Substitutions in a nanobody modelled against FlgN

The target is the FlgN protein of Pedobacter, with the sequence: METLINSTLSDELQELYLENKEWLSDILFLEDEMRFFKNLFDQVLSGKIERENLQQLEMISASLNVILERRKQLKNVLECRKSQLEQLLGGNAVKIEIELIEEDAAIIAEIKSLMAAEKLLKDELFTLAEQQKANTGPIVSRPLKVQRYSIF

The starting nanobody, numbered sequentially rather than by an antibody scheme, is: QVQLQESGGGLVQAGGSLRLSCAASGTILRLYAAGWYRQAPGKERELVAGITSDGSTNYADSVKGRFTISRDNAKNTVYLQMNSLKPEDTAVYYCAVDLWTLEDFDEDNDYWGQGTQVTVSS

This is the structural model for those sequences.
């Protein structure tokens, strides 16, 4: 016999929790795409660079850093929200805080904005990478990701 | 192929100064964040000083006011000016660069130098 005598509050909390986990999965996917683009951008920087492309490369670098910082901040929000929802699901919560419901719209908007910004940056970076292949001889291949350690 | 080459280490008496250099080849260094790390025997590697691509700097508390990180984009080189050196500054110093800081979801800096020994005698 399922314990469907749980309150509507428990069902709403479970829905918010699952939604939050799906958003964290979206952020992980964005992280993987950004790692790919970081490696591609590093590859472009290691090749022959036309003088007229330097300003565009600087703008792409700045945009990558902004997207990564926004992603980091959103991930922190989602992790805190996940912990908050886990605590409420494990306790005797009698209502859902209005802030949790109001955050949904802001989170969805930020996810959509990040994905749109990443798409624009992807298109720009592939265009530069294609121009570099057309303008130079063979480029020595290297791994998409160099194995390294960070202490930051 | 990107390479980082440190120089300027050596033996110096306490209170003295050294200037470390990290020359980059095979890339445009100014688009990277750069940092100096150090590792003393038996200790974990620690960040000493960092400089972002836009020029913002940060320092470990133990070196603030004594060390200065800078870069010369025309020479594709990052520097660490170390003043008022103490015996506890003795370590191997490493230059490292990263296109952006990814410490919360990435493994490491993009490139590392081989390191240069700094020894401060009392």
């Amino acid at each position: 016999m399922e314990t469907l005598i749980n309150s509507t509050l428990s069902d709403e909390l479970q829905e918010l929790y699952l939604e939050n986990k799906e958003w964290l999965s979206d952020i992980l996917f964005l992280e993987d795409e950004m790692r790919f683009f970081k490696n591609l951008f590093d590859q472009v920087l290691s090749g022959k660079i036309e003088r007229e492309n330097l300003q565009q490369l600087e703008m792409i670098s700045a945009s990558l850093n902004v997207i990564l910082e926004r992603r980091k901040q959103l991930k922190n929000v989602l992790e805190c929200r996940k912990s908050q929802l886990e605590q409420l699901l494990g306790g005797n919560a009698v209502k859902i805080e209005i802030e949790l419901i109001e955050e949904d719209a802001a989170i969805i908007a930020e996810i959509k904005s990040l994905m749109a910004a990443e798409k624009l940056l992807k298109d720009e970076l592939f265009t530069l990478a294609e121009q570099q292949k057309a303008n130079t001889g063979p480029i020595v291949s290297r791994p998409l990701k160099v194995q390294r350690y960070s202490i930051f | 192929q990107v390479q980082l080459q440190e120089s300027g280490g050596g033996l110096v008496q306490a209170g003295g100064s050294l200037r470390l250099s990290c020359a980059a080849s095979g890339t445009i260094l100014r688009l990277y964040a750069a940092g100096w790390y150090r590792q003393a025997p038996g200790k974990e590697r620690e960040l000493v000083a960092g400089i972002t691509s836009d020029g913002s700097t940060n320092y470990a508390d133990s070196v603030k006011g004594r060390f200065t990180i800078s870069r010369d984009n025309a020479k594709n080189t990052v520097y660490l000016q170390m003043n008022s050196l103490k015996p506890e500054d003795t370590a191997v110093y490493y230059c490292a660069v990263d296109l952006w800081t990814l410490e919360d979801f990435d493994e490491d800096n993009d490139y590392w130098g081989q390191g240069t020994q700094v020894t401060v005698s009392s």

All structures and binding effects described here are computed, and would need to be confirmed by experiment.

The first trial applies I28M + Y32N + N109V to the binder's CDR1 and CDR3 loops. The starting design, which serves as the baseline, has no reliable placement on the target, so its contacts are unknown. The substitutions are predicted to render the binder less potent at binding. The variant has no reliable placement either, leaving the loss unexplained.

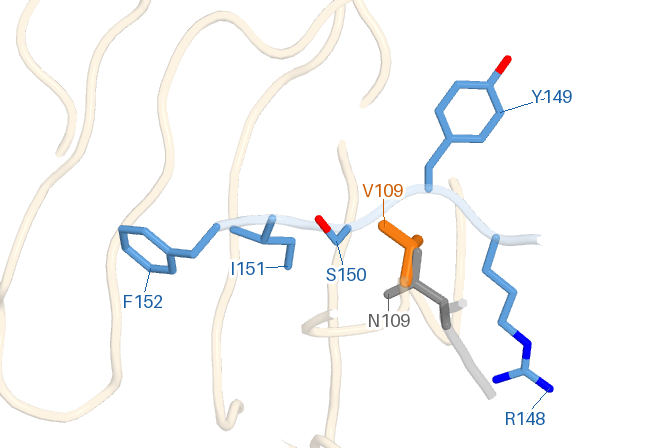
N109V with target residues R148 to F152, showing the old side chain in gray, the new one in orange and the target's residues in blue. These views use one predicted model apiece and draw its polar contacts as dashes; the description keeps to bonds found in a majority of the models.

The second trial alters CDR3 with L99H + D106E + N109D. The computed outcome is a loss of binding. The loop gives up a hydrophobic side chain and gains negative charge, but no dependable contacts link either change to the result.

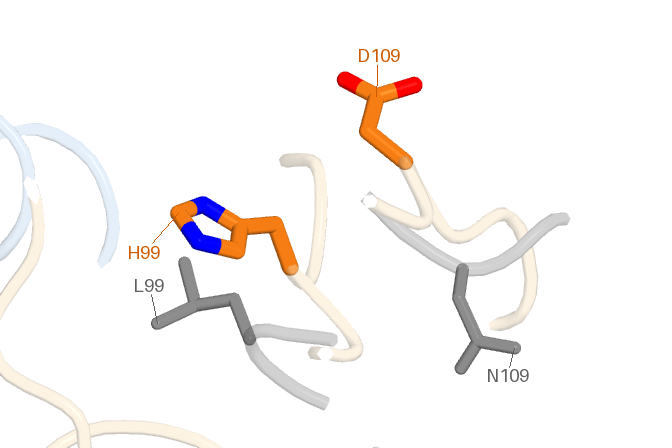
L99H and N109D, with the old binder laid onto the new pose and no target residue near enough to draw.

The third trial introduces W100F + D104W + D108R, also in CDR3. The binder bearing them is predicted to perform like the baseline, which is retained. Replacing two aspartates makes the loop considerably less acidic, yet its position stays uncertain.

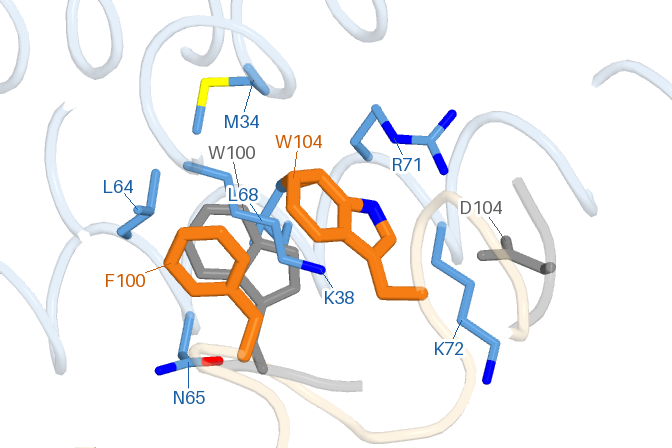
W100F and D104W, with target residues including M34, K38, L68 and R71.

The fourth trial tests D98L + D108P + Y111L in the same loop. In the model, this variant's engagement with the target likely fades. Proline may restrict the loop unfavorably, although no trustworthy structure supports that inference.

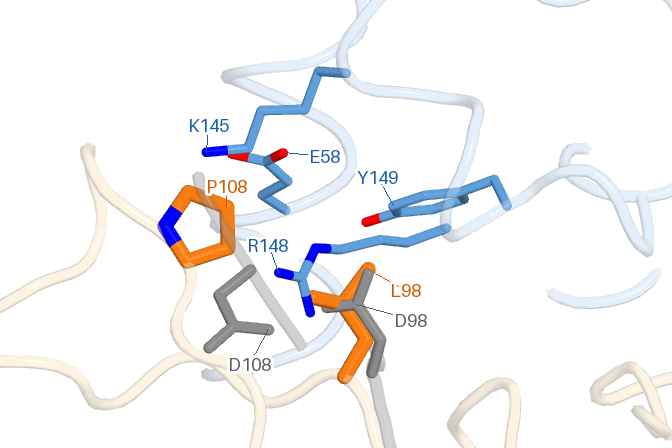
D108P and D98L near target E58, K145, R148 and Y149, with the old binder overlaid on the new pose.

The fifth trial replaces three bulky CDR3 residues through L99F + F105L + Y111D. Against the target, the variant is predicted to perform worse than the baseline. This set and the previous one both remove the ring at binder position 111, but neither isolates its effect.

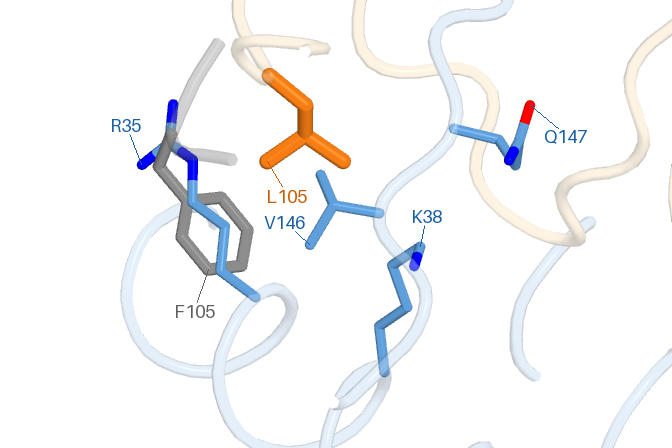
F105L near target R35, K38, V146 and Q147, with the old binder overlaid.

The sixth trial joins R30Y + L31N in CDR1 to D104E in CDR3. These are expected to render the binder less potent. CDR1 loses both a positive charge and an aliphatic side chain, though what either might face remains unresolved.

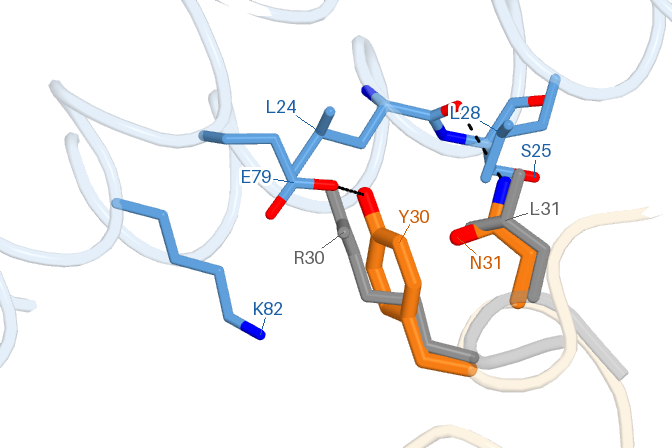
L31N and R30Y near target L24, L28, E79 and K82, with the old binder overlaid.

The seventh trial combines G26A in CDR1 with L99Y + E107D in CDR3. The outcome is a predicted loss of binding. Histidine, phenylalanine and tyrosine at binder position 99 have now each accompanied a loss, which may reflect a poor fit for rings or the effects of the companion substitutions.

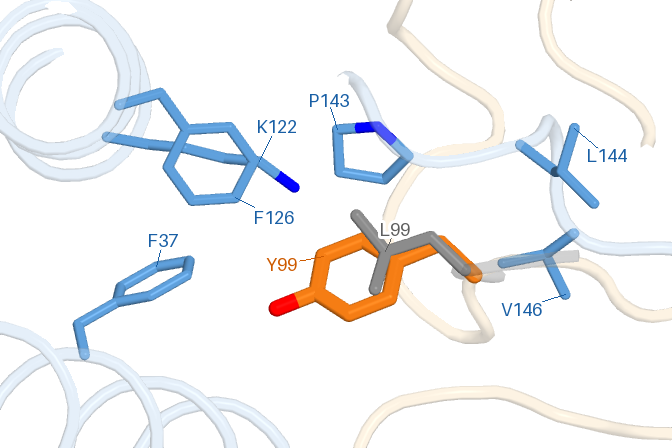
L99Y near target F37, K122, F126 and L144, with the old binder overlaid.

The eighth trial makes L31F + E103D + D108N across the same two loops. The binder bearing them underperforms the baseline in the prediction. Its orientation is too uncertain to attribute the decline to any one substitution.

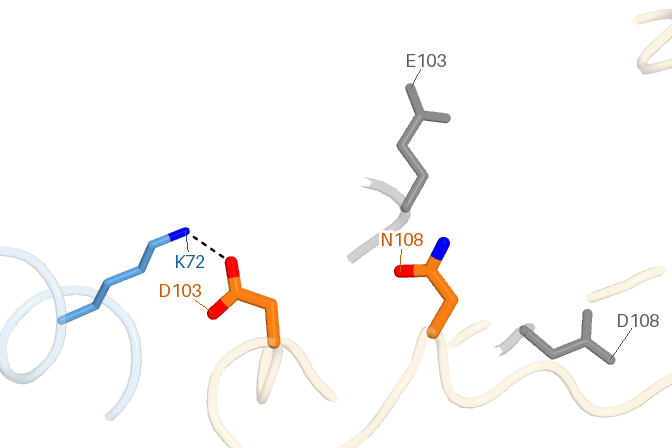
D108N and E103D with target K72, the old binder overlaid.

The ninth trial places T101N + E103Q + Y111P in CDR3. The variant's modelled engagement with the target likely weakens. Proline removes a backbone hydrogen-bond donor and might disturb the base of the loop, but no reliable interface is available to check this.

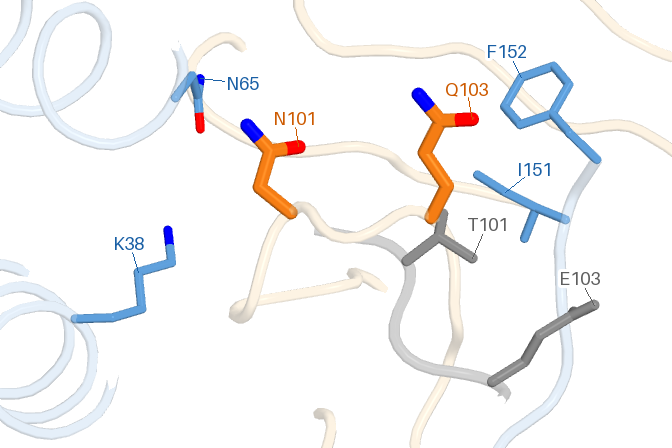
E103Q and T101N near target K38, N65, I151 and F152, with the old binder overlaid.

The tenth trial tests L31V + D108P + D110Q. Against the target, this variant is computed to fare worse than the baseline, again without a settled binding site. Proline at binder position 108 has now appeared in two unfavorable sets, though never alone.

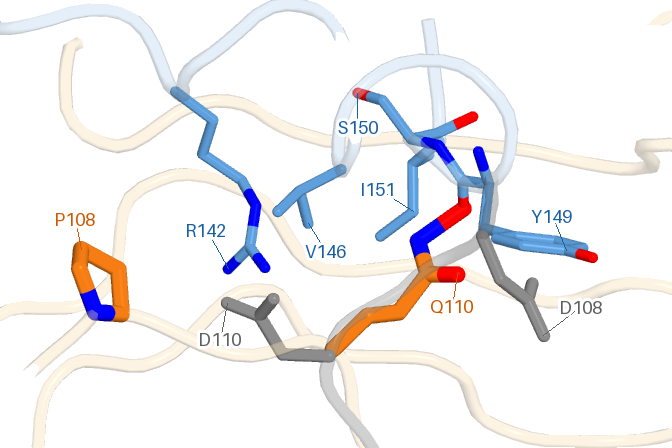
D110Q and D108P near target R142, V146 and Y149, with the old binder overlaid.

The eleventh trial introduces Y32N + N109H + D110F. In the model, these render the binder less potent. Y32N is shared with the first trial, so the tyrosine may be useful, although both sets also replace binder N109.

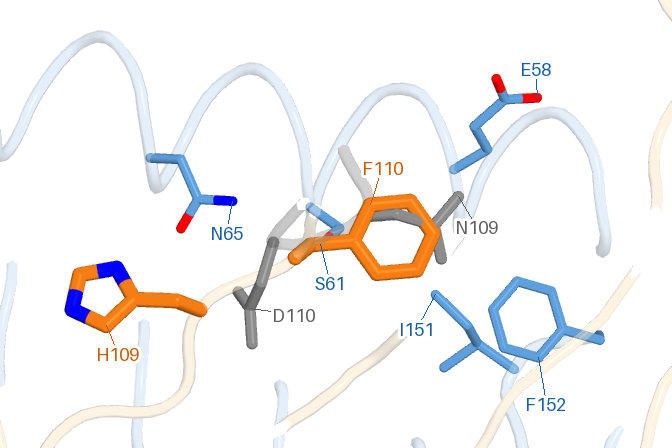
D110F and N109H near target E58, S61 and N65, with the old binder overlaid.

The twelfth trial exchanges three hydrophobic residues for charged ones through I28K + L99R + W100E. The predicted outcome is no real change in binding, and the starting design remains the baseline. Neither has a well-defined interface, so there may be little packing to lose.

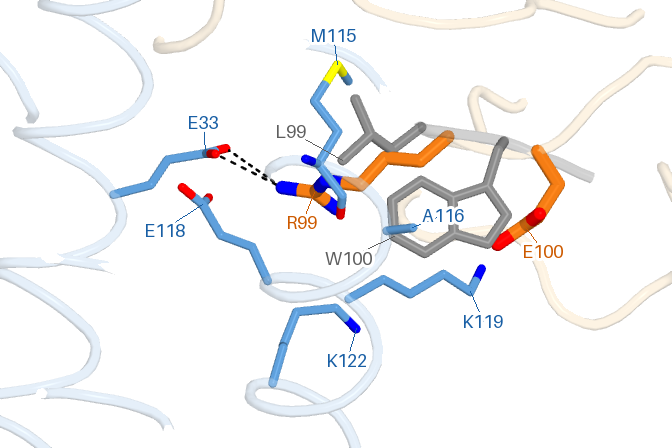
L99R and W100E near target E33, E118, K119 and K122, with the old binder overlaid.

The thirteenth trial applies L31P + L102A + Y111F. The resulting binder is predicted to underperform the baseline. Two leucines and a hydroxyl group are lost, but the uncertain placement offers no structural explanation.

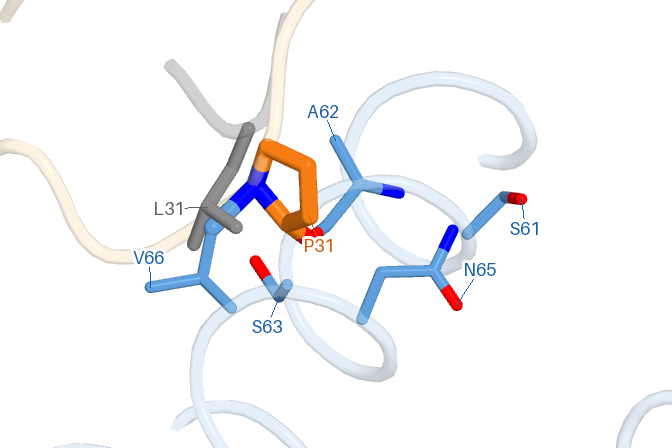
L31P near target S61, A62, N65 and V66, with the old binder overlaid.

The fourteenth trial makes the conservative substitutions L31I + L99I + F105Y. This variant's predicted engagement likely fades. Isoleucine branches closer to the backbone than leucine and could alter loop shape, though no credible contacts confirm it.

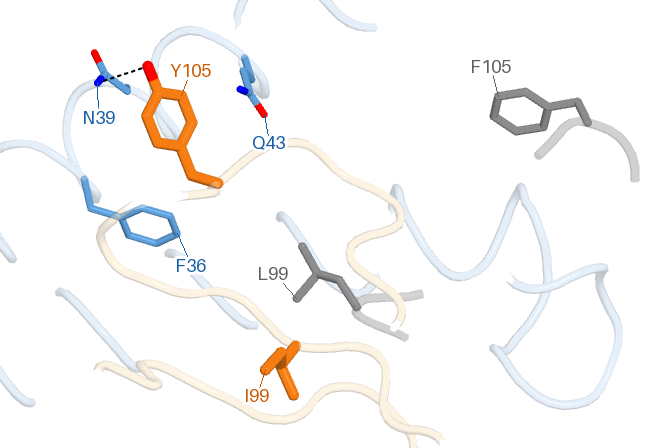
F105Y and L99I near target F36, N39 and Q43, with the old binder overlaid.

The fifteenth trial joins L31F + A33N in CDR1 to D110K in CDR3. Against the target, the variant is predicted to perform far better than the baseline, and it becomes the new baseline.

The binder now takes a defined position on a helical surface. Its F31 rests against target F41, L45, L57, E58 and S61, its K110 forms a hydrogen bond with target N39, and its N33 makes no persistent contact. The phenyl ring plausibly suits this largely hydrophobic patch, while replacing aspartate with lysine reduces the negative charge of a loop lying near target D42. L31F also appeared in the unfavorable eighth trial, however, so any benefit seems to depend on context, and the gain belongs to the whole set.

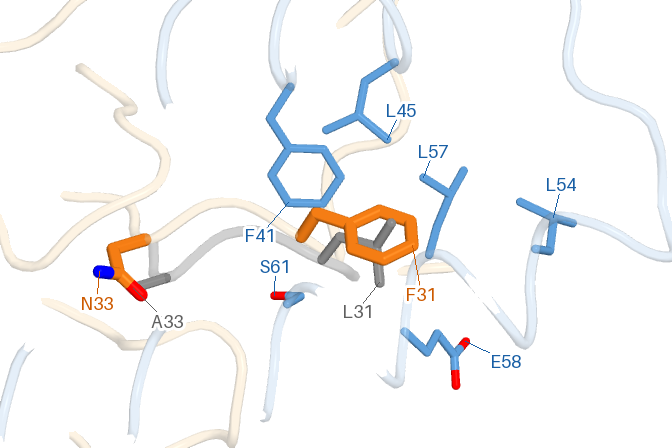
L31F and A33N with target F41, L45, L54, L57, E58 and S61.

The sixteenth trial adds I28V + D104W + Y111K to this baseline. Beforehand, binder I28 lies against target I49, binder D104 only grazes target R71, and binder Y111 both rests on target D42 and hydrogen-bonds to it. The substitutions are predicted to render the binder less potent, and they are not kept.

The shorter V28 makes only glancing contact with target L45 and I49, whereas W104 lies against target E31 and L68, and K111 forms a salt bridge with target D42. Elsewhere, the backbone of binder G26 gains a hydrogen bond to target S46 and binder N109 meets target K38, while binder W100 loses contact with target F37. The new interactions may fail to repay the reduced packing at binder positions 28 and 111, or the removal of an acid near target R71, but these effects cannot be separated.

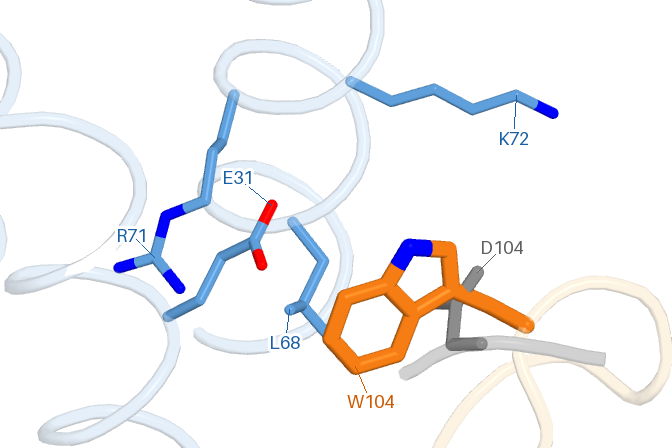
D104W with target E31, L68, R71 and K72.

The seventeenth trial makes T101P + E103D + D106Y, at three CDR3 positions without lasting target contacts in the baseline. The outcome is a predicted gain in binding, and all three are carried forward.

Binder P101 now sits against target L68, binder Y106 against target R35, and binder D103 just brushes target K72. The backbone of binder G26 gains a hydrogen bond to target S46, and binder L99 reaches target L45. In exchange, binder F31 loses its packing with target F41, and binder W100 with target F37 and L64. Proline may stiffen the loop while offering a nonpolar surface to leucine, and a tyrosine ring can lie along an arginine side chain. Either could contribute, but neither is tested alone.

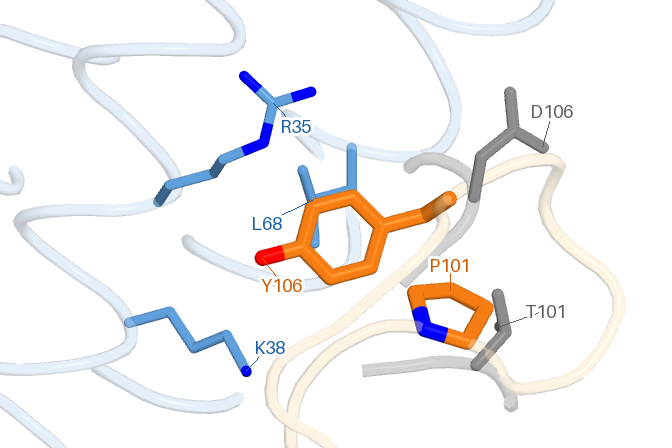
D106Y and T101P with target R35, K38 and L68.

The best design overall carries L31F + A33N + T101P + E103D + D106Y + D110K and is predicted to bind far better than the start, through a confidently modelled interface. Its sequence is: QVQLQESGGGLVQAGGSLRLSCAASGTILRFYNAGWYRQAPGKERELVAGITSDGSTNYADSVKGRFTISRDNAKNTVYLQMNSLKPEDTAVYYCAVDLWPLDDFYEDNKYWGQGTQVTVSS

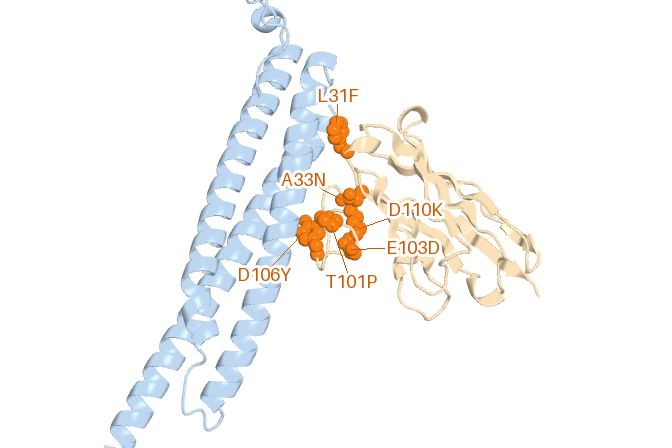
The whole final complex, with the target in pale blue, the binder in pale orange and side chains that differ from the start as orange spheres.

The predictions favor a binder that covers the target's helices with aromatic and aliphatic side chains. In CDR1, I28 meets target I49, F31 covers target L45, L57, E58 and S61, and Y32 contacts target L45 and hydrogen-bonds to target D42. In CDR3, L99 lies against target K38, F41, D42 and L45, and W100 against target M34, R35, K38 and L68. Binder P101, Y106 and Y111 extend this surface to target L68, R35 and D42, respectively.

Around this packing, the model favors complementary charges, with salt bridges from binder R30, D98 and D104 to target E58, K38 and R71, respectively. The binder's backbone adds hydrogen bonds from G26 to target S46 and from N109 to target K38. Because every substitution is tested in a set, the cautions are tentative: the predictions argue against shortening binder I28, removing the rings of Y32 and Y111, or giving up the paired charges, and favor keeping F31 together with N33 and K110.